Side-chain changes in a minibinder against a Tistrella protein

The target was the pyridoxamine 5'-phosphate oxidase putative domain-containing protein from Tistrella.

Target sequence: MARLVYHEGEREAHRRFGVEDEAAEISDMVTDRLSLGVRRFIEARSIVFVTTVDGTGRPVTAFKARPDDMPGQPPLIRAADSKRLIMALQPWDDLDVLDNCLQDDIGIGLLFVDFDRRARYRVNGRCRAVDPAAIEAEMGTLWPQARALVEVTVDQAYANCPARIVRLIAAD

Starting binder sequence: MELTPEEIFLKYLDLSEQWASEFAKKHPDNPELSQKAFEDFVRFFNMLDRAYEAGRVEEMDELWRQFKMFHGVDFD

Co-folded model of the target and the binder:
């Protein structure tokens, strides 16, 4: 009876996807792990904004990009698993900024943007320079021109700024 | 031949990505709506991923059914 369930399923789907509960929305959006779908979104980006911290503690921002949408090209960022991203420092990158990511445990913010879908995804984490000899062969050869590899351990990941989401919901 | 749990998981991942792409095309002038749809896509994926990791195949089927119902998806 209640299992004419498309009625209950419709209400449950509305609760899950319609964002009726602010607390549930916040809980579902901010995570410290990357689901496979998010990892595929990240790896498909041809543009990423990178924010890190320089030697005096100031935030600095770089822009990484690759030529558009060519099959077979390596991603700008490889999602190695749910907690780790691998970023190459290429000769053409803004190395004055990105070399800061080679310092162990340095903070980093990544902003992934899909301009066609108008979608944004943010990852905050910590950097570690990676010894190429310690990485699996597949990953170590993914970017043959890379000067260095950086591993990002994911601390926070979300599709929208939690503070902005909370303020928008509360102000309306 | 029956789909394995992994094949079911990947199927729903692929179908939801297809929906998100088509949704964005239908609403080119509404960036807030597009971002909200992307947030629903991410929410679905996080729940699907948790169900898959827990081995709860029936939950994956139910999540996809709910997603389709809420968003009016007419393909499988």
């Amino acid at each position: 009876m209640a299992r004419l369930v498309y009625h209950e399923g419709e209400r449950e789907a509305h609760r899950r996807f319609g964002v009726e509960d602010e607390a549930a929305e916040i809980s579902d959006m901010v995570t410290d792990r990357l689901s496979l779908g998010v990892r595929r979104f990240i790896e498909a980006r041809s543009i990423v904004f990178v924010t890190t911290v320089d030697g005096t503690g100031r935030p600095v921002t770089a822009f990484k990009a690759r030529p558009d949408d060519m099959p077979g090209q390596p991603p700008l960022i490889r999602a190695a698993d749910s907690k780790r991203l691998i970023m190459a420092l290429q000769p053409w990158d803004d190395l004055d900024v990105l070399d800061n990511c080679l310092q162990d445990d340095i903070g980093i913010g990544l902003l992934f943007v899909d301009f066609d879908r108008r979608a944004r995804y943010r990852v905050n984490g910590r950097c570690r320079a990676v010894d190429p000899a310690a990485i699996e062969a597949e990953m170590g050869t993914l970017w043959p021109q890379a000067r260095a590899l950086v591993e990002v351990t994911v601390d926070q990941a979300y599709a929208n700024c939690p503070a902005r989401i909370v303020r928008l919901i509360a102000a309306d | 031949m029956e789909l394995t749990p992994e094949e079911i998981f990947l199927k729903y991942l692929d179908l939801s990505e297809q929906w998100a792409s088509e949704f964005a095309k239908k609403h080119p002038d509404n960036p807030e709506l597009s971002q909200k749809a992307f947030e629903d896509f991410v929410r679905f994926f996080n729940m699907l991923d948790r169900a898959y990791e827990a081995g709860r195949v029936e939950e994956m089927d139910e999540l996809w059914r709910q997603f389709k119902m809420f968003h009016g998806v007419d393909f499988d």

Every structure and outcome here was predicted by computer, and none has been tested in the laboratory.

1. The starting binder was the first parent, meaning the best design so far. The change S34V replaced a serine in its second helix that lay against target R118. This design was far inferior by the score and was dropped. It could not be placed reliably on the target, so any reason is tentative: valine is nonpolar, and its branched side chain tends to suit helices poorly.

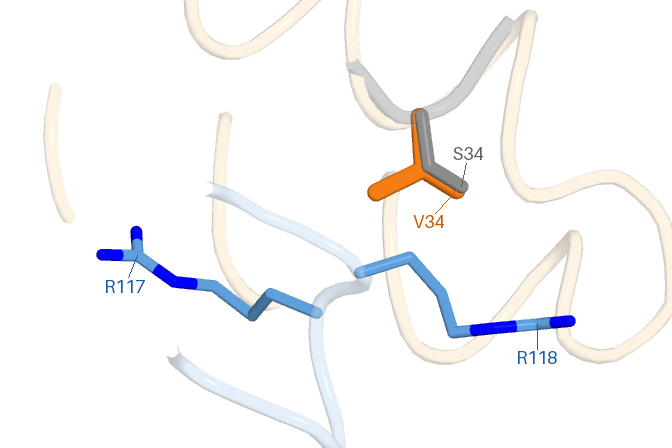
S34V laid onto the parent's pose near target R117 and R118, with the old side chain gray, the new one orange and target residues blue. Only one of the repeated predictions is pictured each time, with dashes for its possible hydrogen bonds; the text goes by what most predictions agree on, which may be fewer bonds.

2. Further along binder helix 2, E39L replaced a glutamate that touched target M29, A159 and N160 and hydrogen-bonded to N160. The change was computed to be neutral, and the parent stayed. Leucine reached only target A159, and binder Q35 lost its hydrogen bond to the backbone of target R120. These contacts apparently contributed little here.

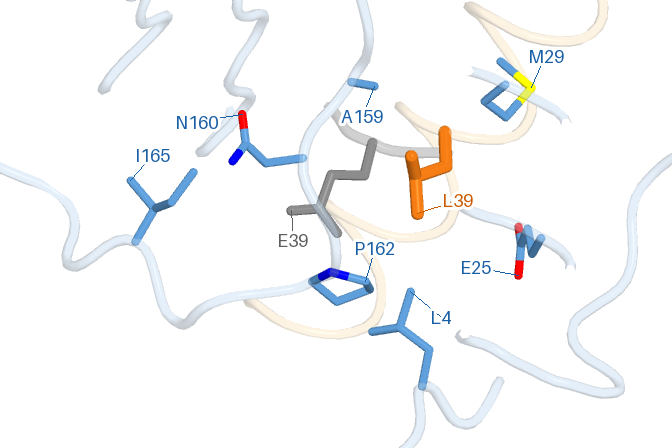
E39L among target residues including M29, A159 and N160.

3. S34W put a large aromatic ring in place of the binder serine beside target R118. The design was predicted to bind worse and was set aside. Again no dependable placement emerged. Since valine and tryptophan differ greatly in size, the shared problem may have been a hydrophobic group next to the charged arginine.

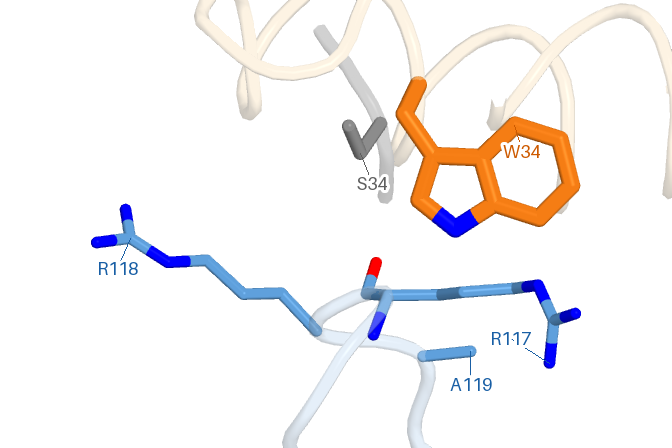
S34W with target R117, R118 and A119.

4. In binder helix 3, F70R replaced a phenylalanine that rested against target A13, H14, F17 and G18. By the score this design was far superior, and it became the parent. The arginine found no lasting partner, while binder F44 and M47 lost contact with target F17, and M47 also with target R16. Lost contacts alone do not explain a gain. Possibly the phenylalanine had drawn the binder toward a secondary patch, at the expense of its fit elsewhere.

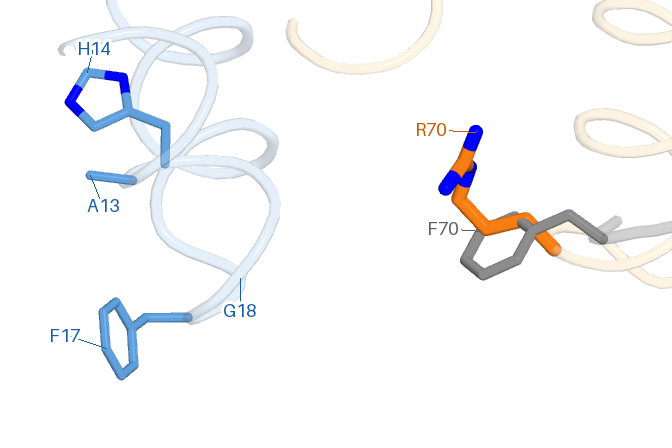
F70R with target A13, H14, F17 and G18.

5. F45S exchanged a ring in binder helix 2, which lay on target G37, for a small hydroxyl side chain. The change was computed to be favorable and was carried forward with F70R. The serine hydrogen-bonded to target S35 and the backbone of target G37, and binder F41 now met that glycine too. A target loop runs into a helix here, and such places often expose backbone groups, which a hydroxyl probably satisfied better than a ring could.

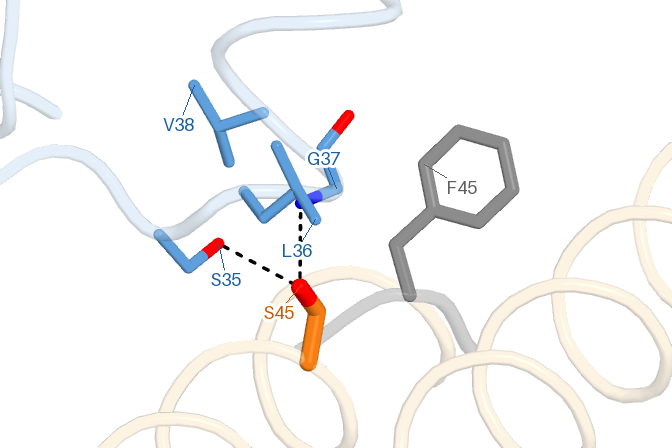
F45S beside target S35, L36, G37 and V38.

6. R43N shortened and neutralized an arginine in binder helix 2 that touched target E25 and formed a salt bridge with target D28. Predicted binding was about the same, so the parent kept R43. The asparagine made no consistent contact, and the binder shifted on the target. The salt bridge seemed dispensable, although the shift complicated that reading.

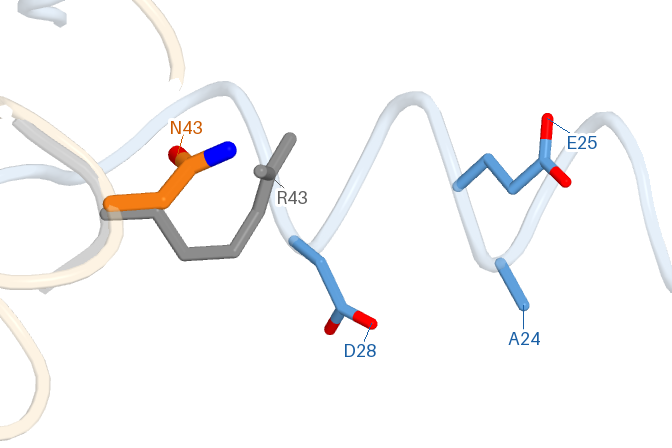
R43N near target A24, E25 and D28.

7. R70D reversed the charge at binder position 70, where the arginine, in the current parent, formed a salt bridge with target E25. The two designs were level by the score, and arginine stayed. Aspartate had no regular partner on the target. With either charge serving, the earlier gain probably came from removing phenylalanine.

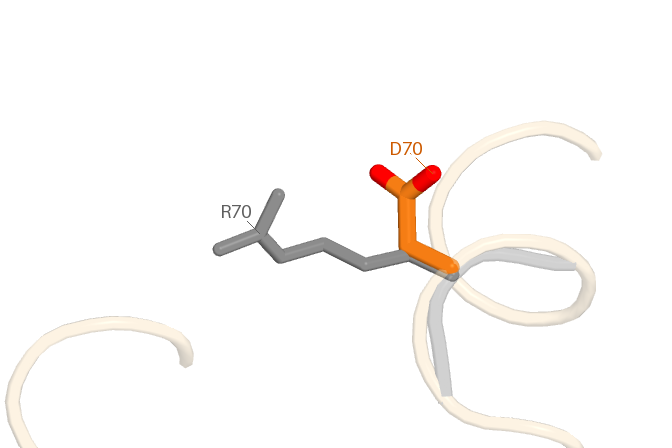
R70D with the parent laid onto the new pose and no target residue near enough to draw.

8. S45T added a methyl group to the binder serine that hydrogen-bonded to target S35 and G37. The design was predicted to bind about as well and was not adopted. Threonine kept the bond to the G37 backbone and leaned against that residue, but lost the bond to S35. This suggested that a hydroxyl within reach of the target backbone was the useful feature.

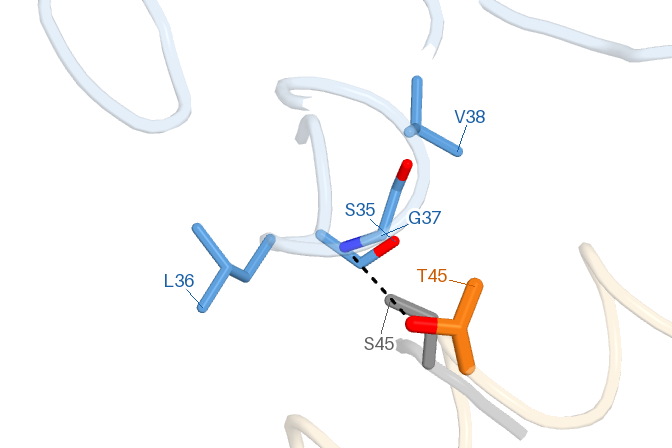
S45T beside target S35, L36, G37 and V38.

9. In binder helix 1, F9W enlarged the aromatic side chain that touched target L36. The computed effect was negligible, leaving the parent in place. Tryptophan met the same leucine and nothing more, so phenylalanine presumably already covered the available hydrophobic surface.

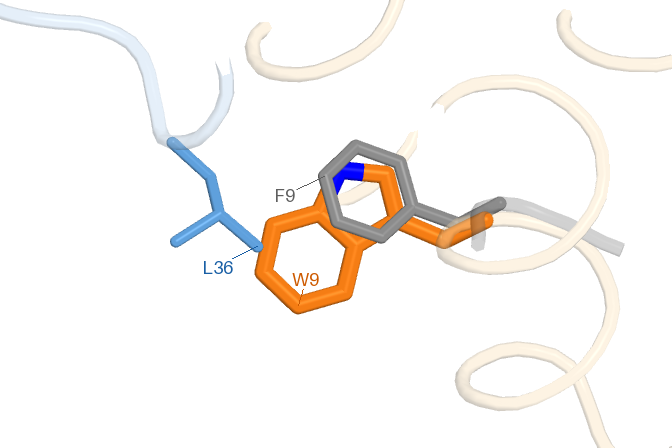
F9W next to target L36.

10. H71M replaced a histidine in binder helix 3 that had no persistent contact with the target. The design was neither superior nor inferior by the score, and histidine remained. Methionine did not engage the target either, as would be expected for a position outside the interface.

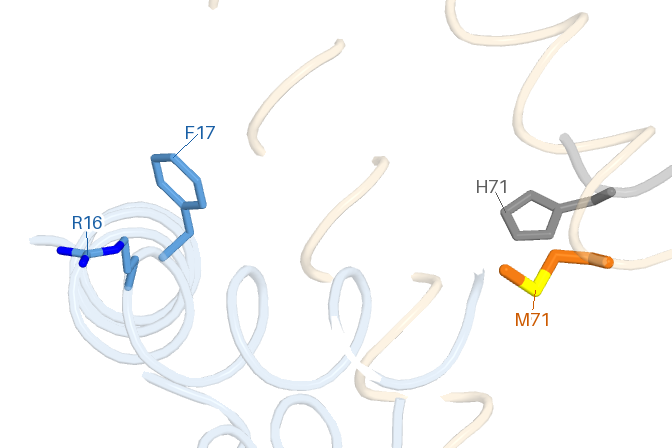
H71M with target R16 and F17.

11. Q35D put an acid in binder helix 2, where glutamine lay along target R120 and hydrogen-bonded to the backbones of target R120 and A159. Predicted binding hardly moved, and the change was not kept. Aspartate traded those bonds for a salt bridge with R120. Binder R43 gained contact with target M29, while binder P28 lost its backbone bond to target R118 and binder E39 left target A159. Gains and losses may have cancelled.

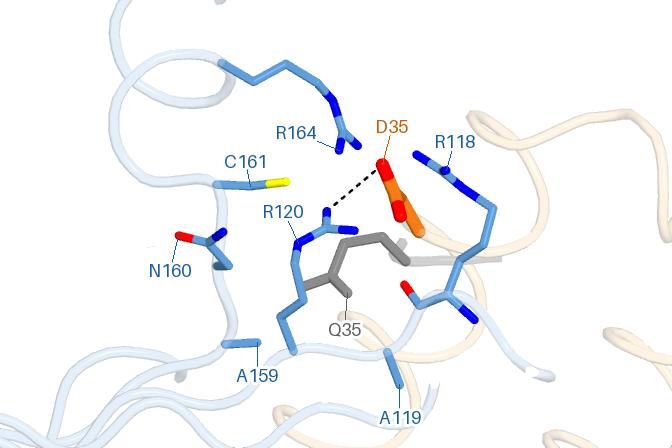
Q35D among target residues including R118, R120 and A159.

12. S21D replaced a serine in binder helix 1 that only grazed target R117. The change was computed to be neither favorable nor unfavorable, so serine stayed. Aspartate settled against R117 and formed a salt bridge. Charge pairs at a surface often repay little more than the cost of displacing water, which may have been the case here.

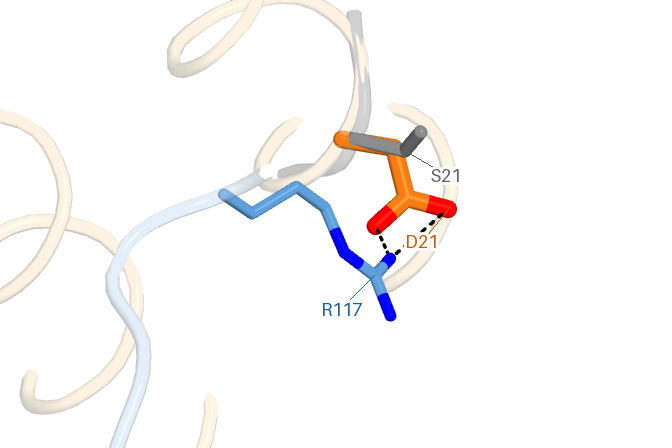
S21D next to target R117.

13. Also in binder helix 1, F23L substituted leucine for a phenylalanine with no sustained target contact. By the score the design matched the parent, which was retained. Leucine likewise stayed off the target. Binder Q35 lost its hydrogen bond to the backbone of target A159, apparently at little cost.

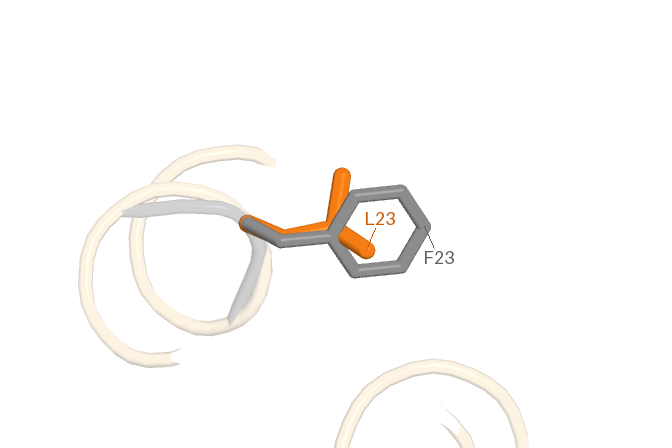
F23L with the parent laid onto the new pose and no target residue within drawing distance.

14. S21N placed a neutral amide where the binder serine brushed target R117. This design was predicted to bind no better or worse, and the parent stood. Asparagine made fuller contact with R117, and binder R43 reached target M29. Serine, aspartate and asparagine thus seemed interchangeable here, regardless of charge.

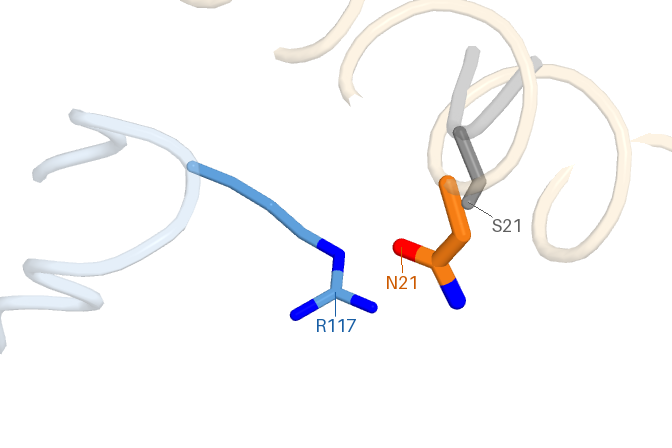
S21N next to target R117.

15. S34D introduced an acid at the binder serine that, in this parent, lightly touched target R117 and R118. The change was computed to make little difference and was not carried forward. Aspartate lay against R118 in a salt bridge, the backbone of binder H27 bonded to that same arginine, and binder F38 reached target R120. Position 34 appeared to accept small polar residues more readily than hydrophobic ones, although valine and tryptophan had been tried in a different parent.

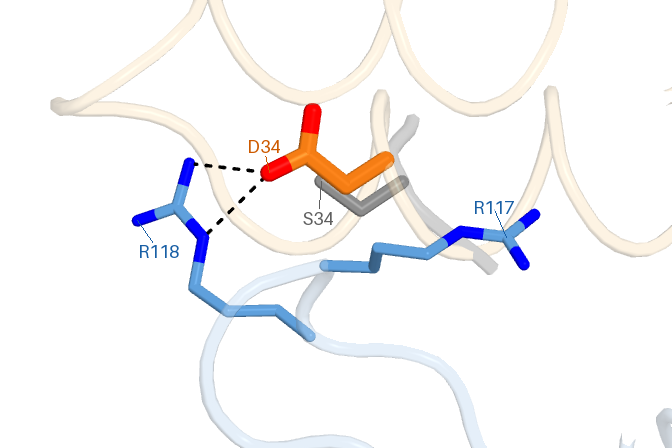
S34D with target R117 and R118.

16. A20F put an aromatic ring in binder helix 1, on an alanine that had no stable contact with the target. The design was predicted to bind better and became the parent. Phenylalanine lay against target R117 and A119. Binder S21 gained a hydrogen bond to R117, and the backbones of binder A24 and H27 bonded to target R118 in place of binder P28. The ring probably filled a gap over the alanine and the arginine's nonpolar stem, helping the neighboring polar groups line up.

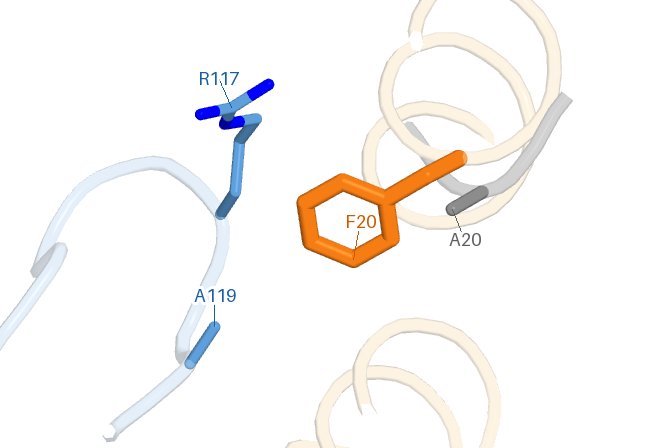
A20F with target R117 and A119.

17. E39L was made in the new parent, where the binder glutamate touched target A159 and N160. The result was comparable by the score, and glutamate was retained. Leucine contacted target M29, A159 and P162, while binder Q35 moved a hydrogen bond from the backbone of target A159 to that of N160. Across both parents, this position seemed to have no particular need for a charge.

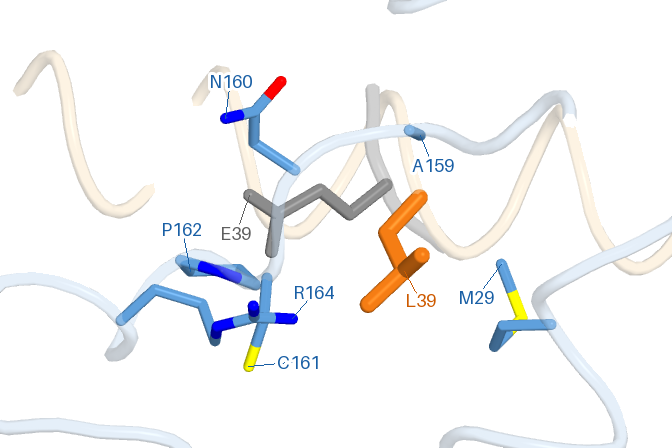
E39L among target residues including M29, A159, N160 and P162.

18. F41Y added a hydroxyl to the ring in binder helix 2 that rested on target G37. Predicted binding was essentially unchanged, and the parent was kept. Tyrosine only skimmed G37. Binder E17 switched its salt bridge from target R40 to target R117, and binder E53 paired with target R33. The rearranged charge pairs may have offset the looser ring contact.

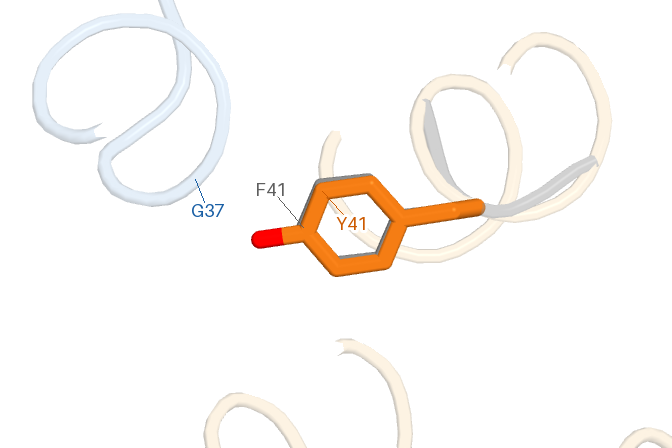
F41Y near target G37, with the parent laid onto the new pose.

The best design overall was design 16, which carried F70R, F45S and A20F. It was far superior to the starting binder by the score, and its interface was predicted with confidence.

Final binder sequence: MELTPEEIFLKYLDLSEQWFSEFAKKHPDNPELSQKAFEDFVRFSNMLDRAYEAGRVEEMDELWRQFKMRHGVDFD

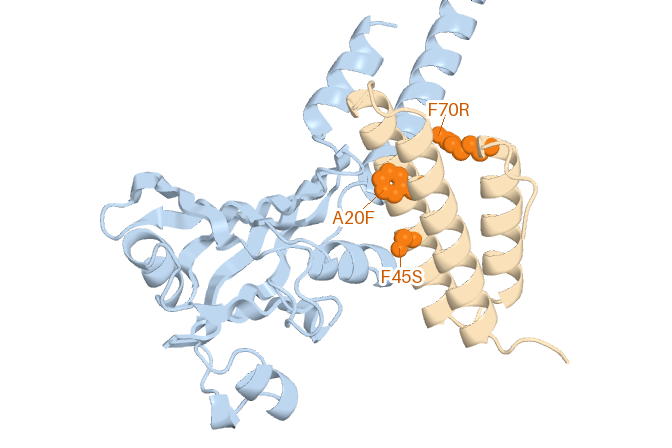
The whole final complex, with the target pale blue, the binder pale orange and the side chains that differ from the start as orange spheres.

The predictions favored a binder that met this target through its first two helices. Binder F9 and L13 covered target L36, while binder F38 and V42 together contacted target V38, F41, A119, Y121 and A159. Binder D14 and E17 paired with target R40, and binder N46 and D49 engaged the target loop at S35 and L36. Of these binder positions only 9 was varied, so the case for the others rested on modelled contacts alone.

The clearest predicted preferences in the binder were an aromatic ring at 20 to reach target R117 and A119, a small hydroxyl side chain at 45 for the backbone of target G37, and a charged residue of either sign at 70. Binder position 34, beside target R118, did best with serine or aspartate. The choices to avoid were valine or tryptophan at 34 and phenylalanine at 45 or 70, even though the ring at 70 touched more of the target. New salt bridges from binder positions 21, 34 and 35 to the target's arginines were tolerated, but brought no predicted gain in binding.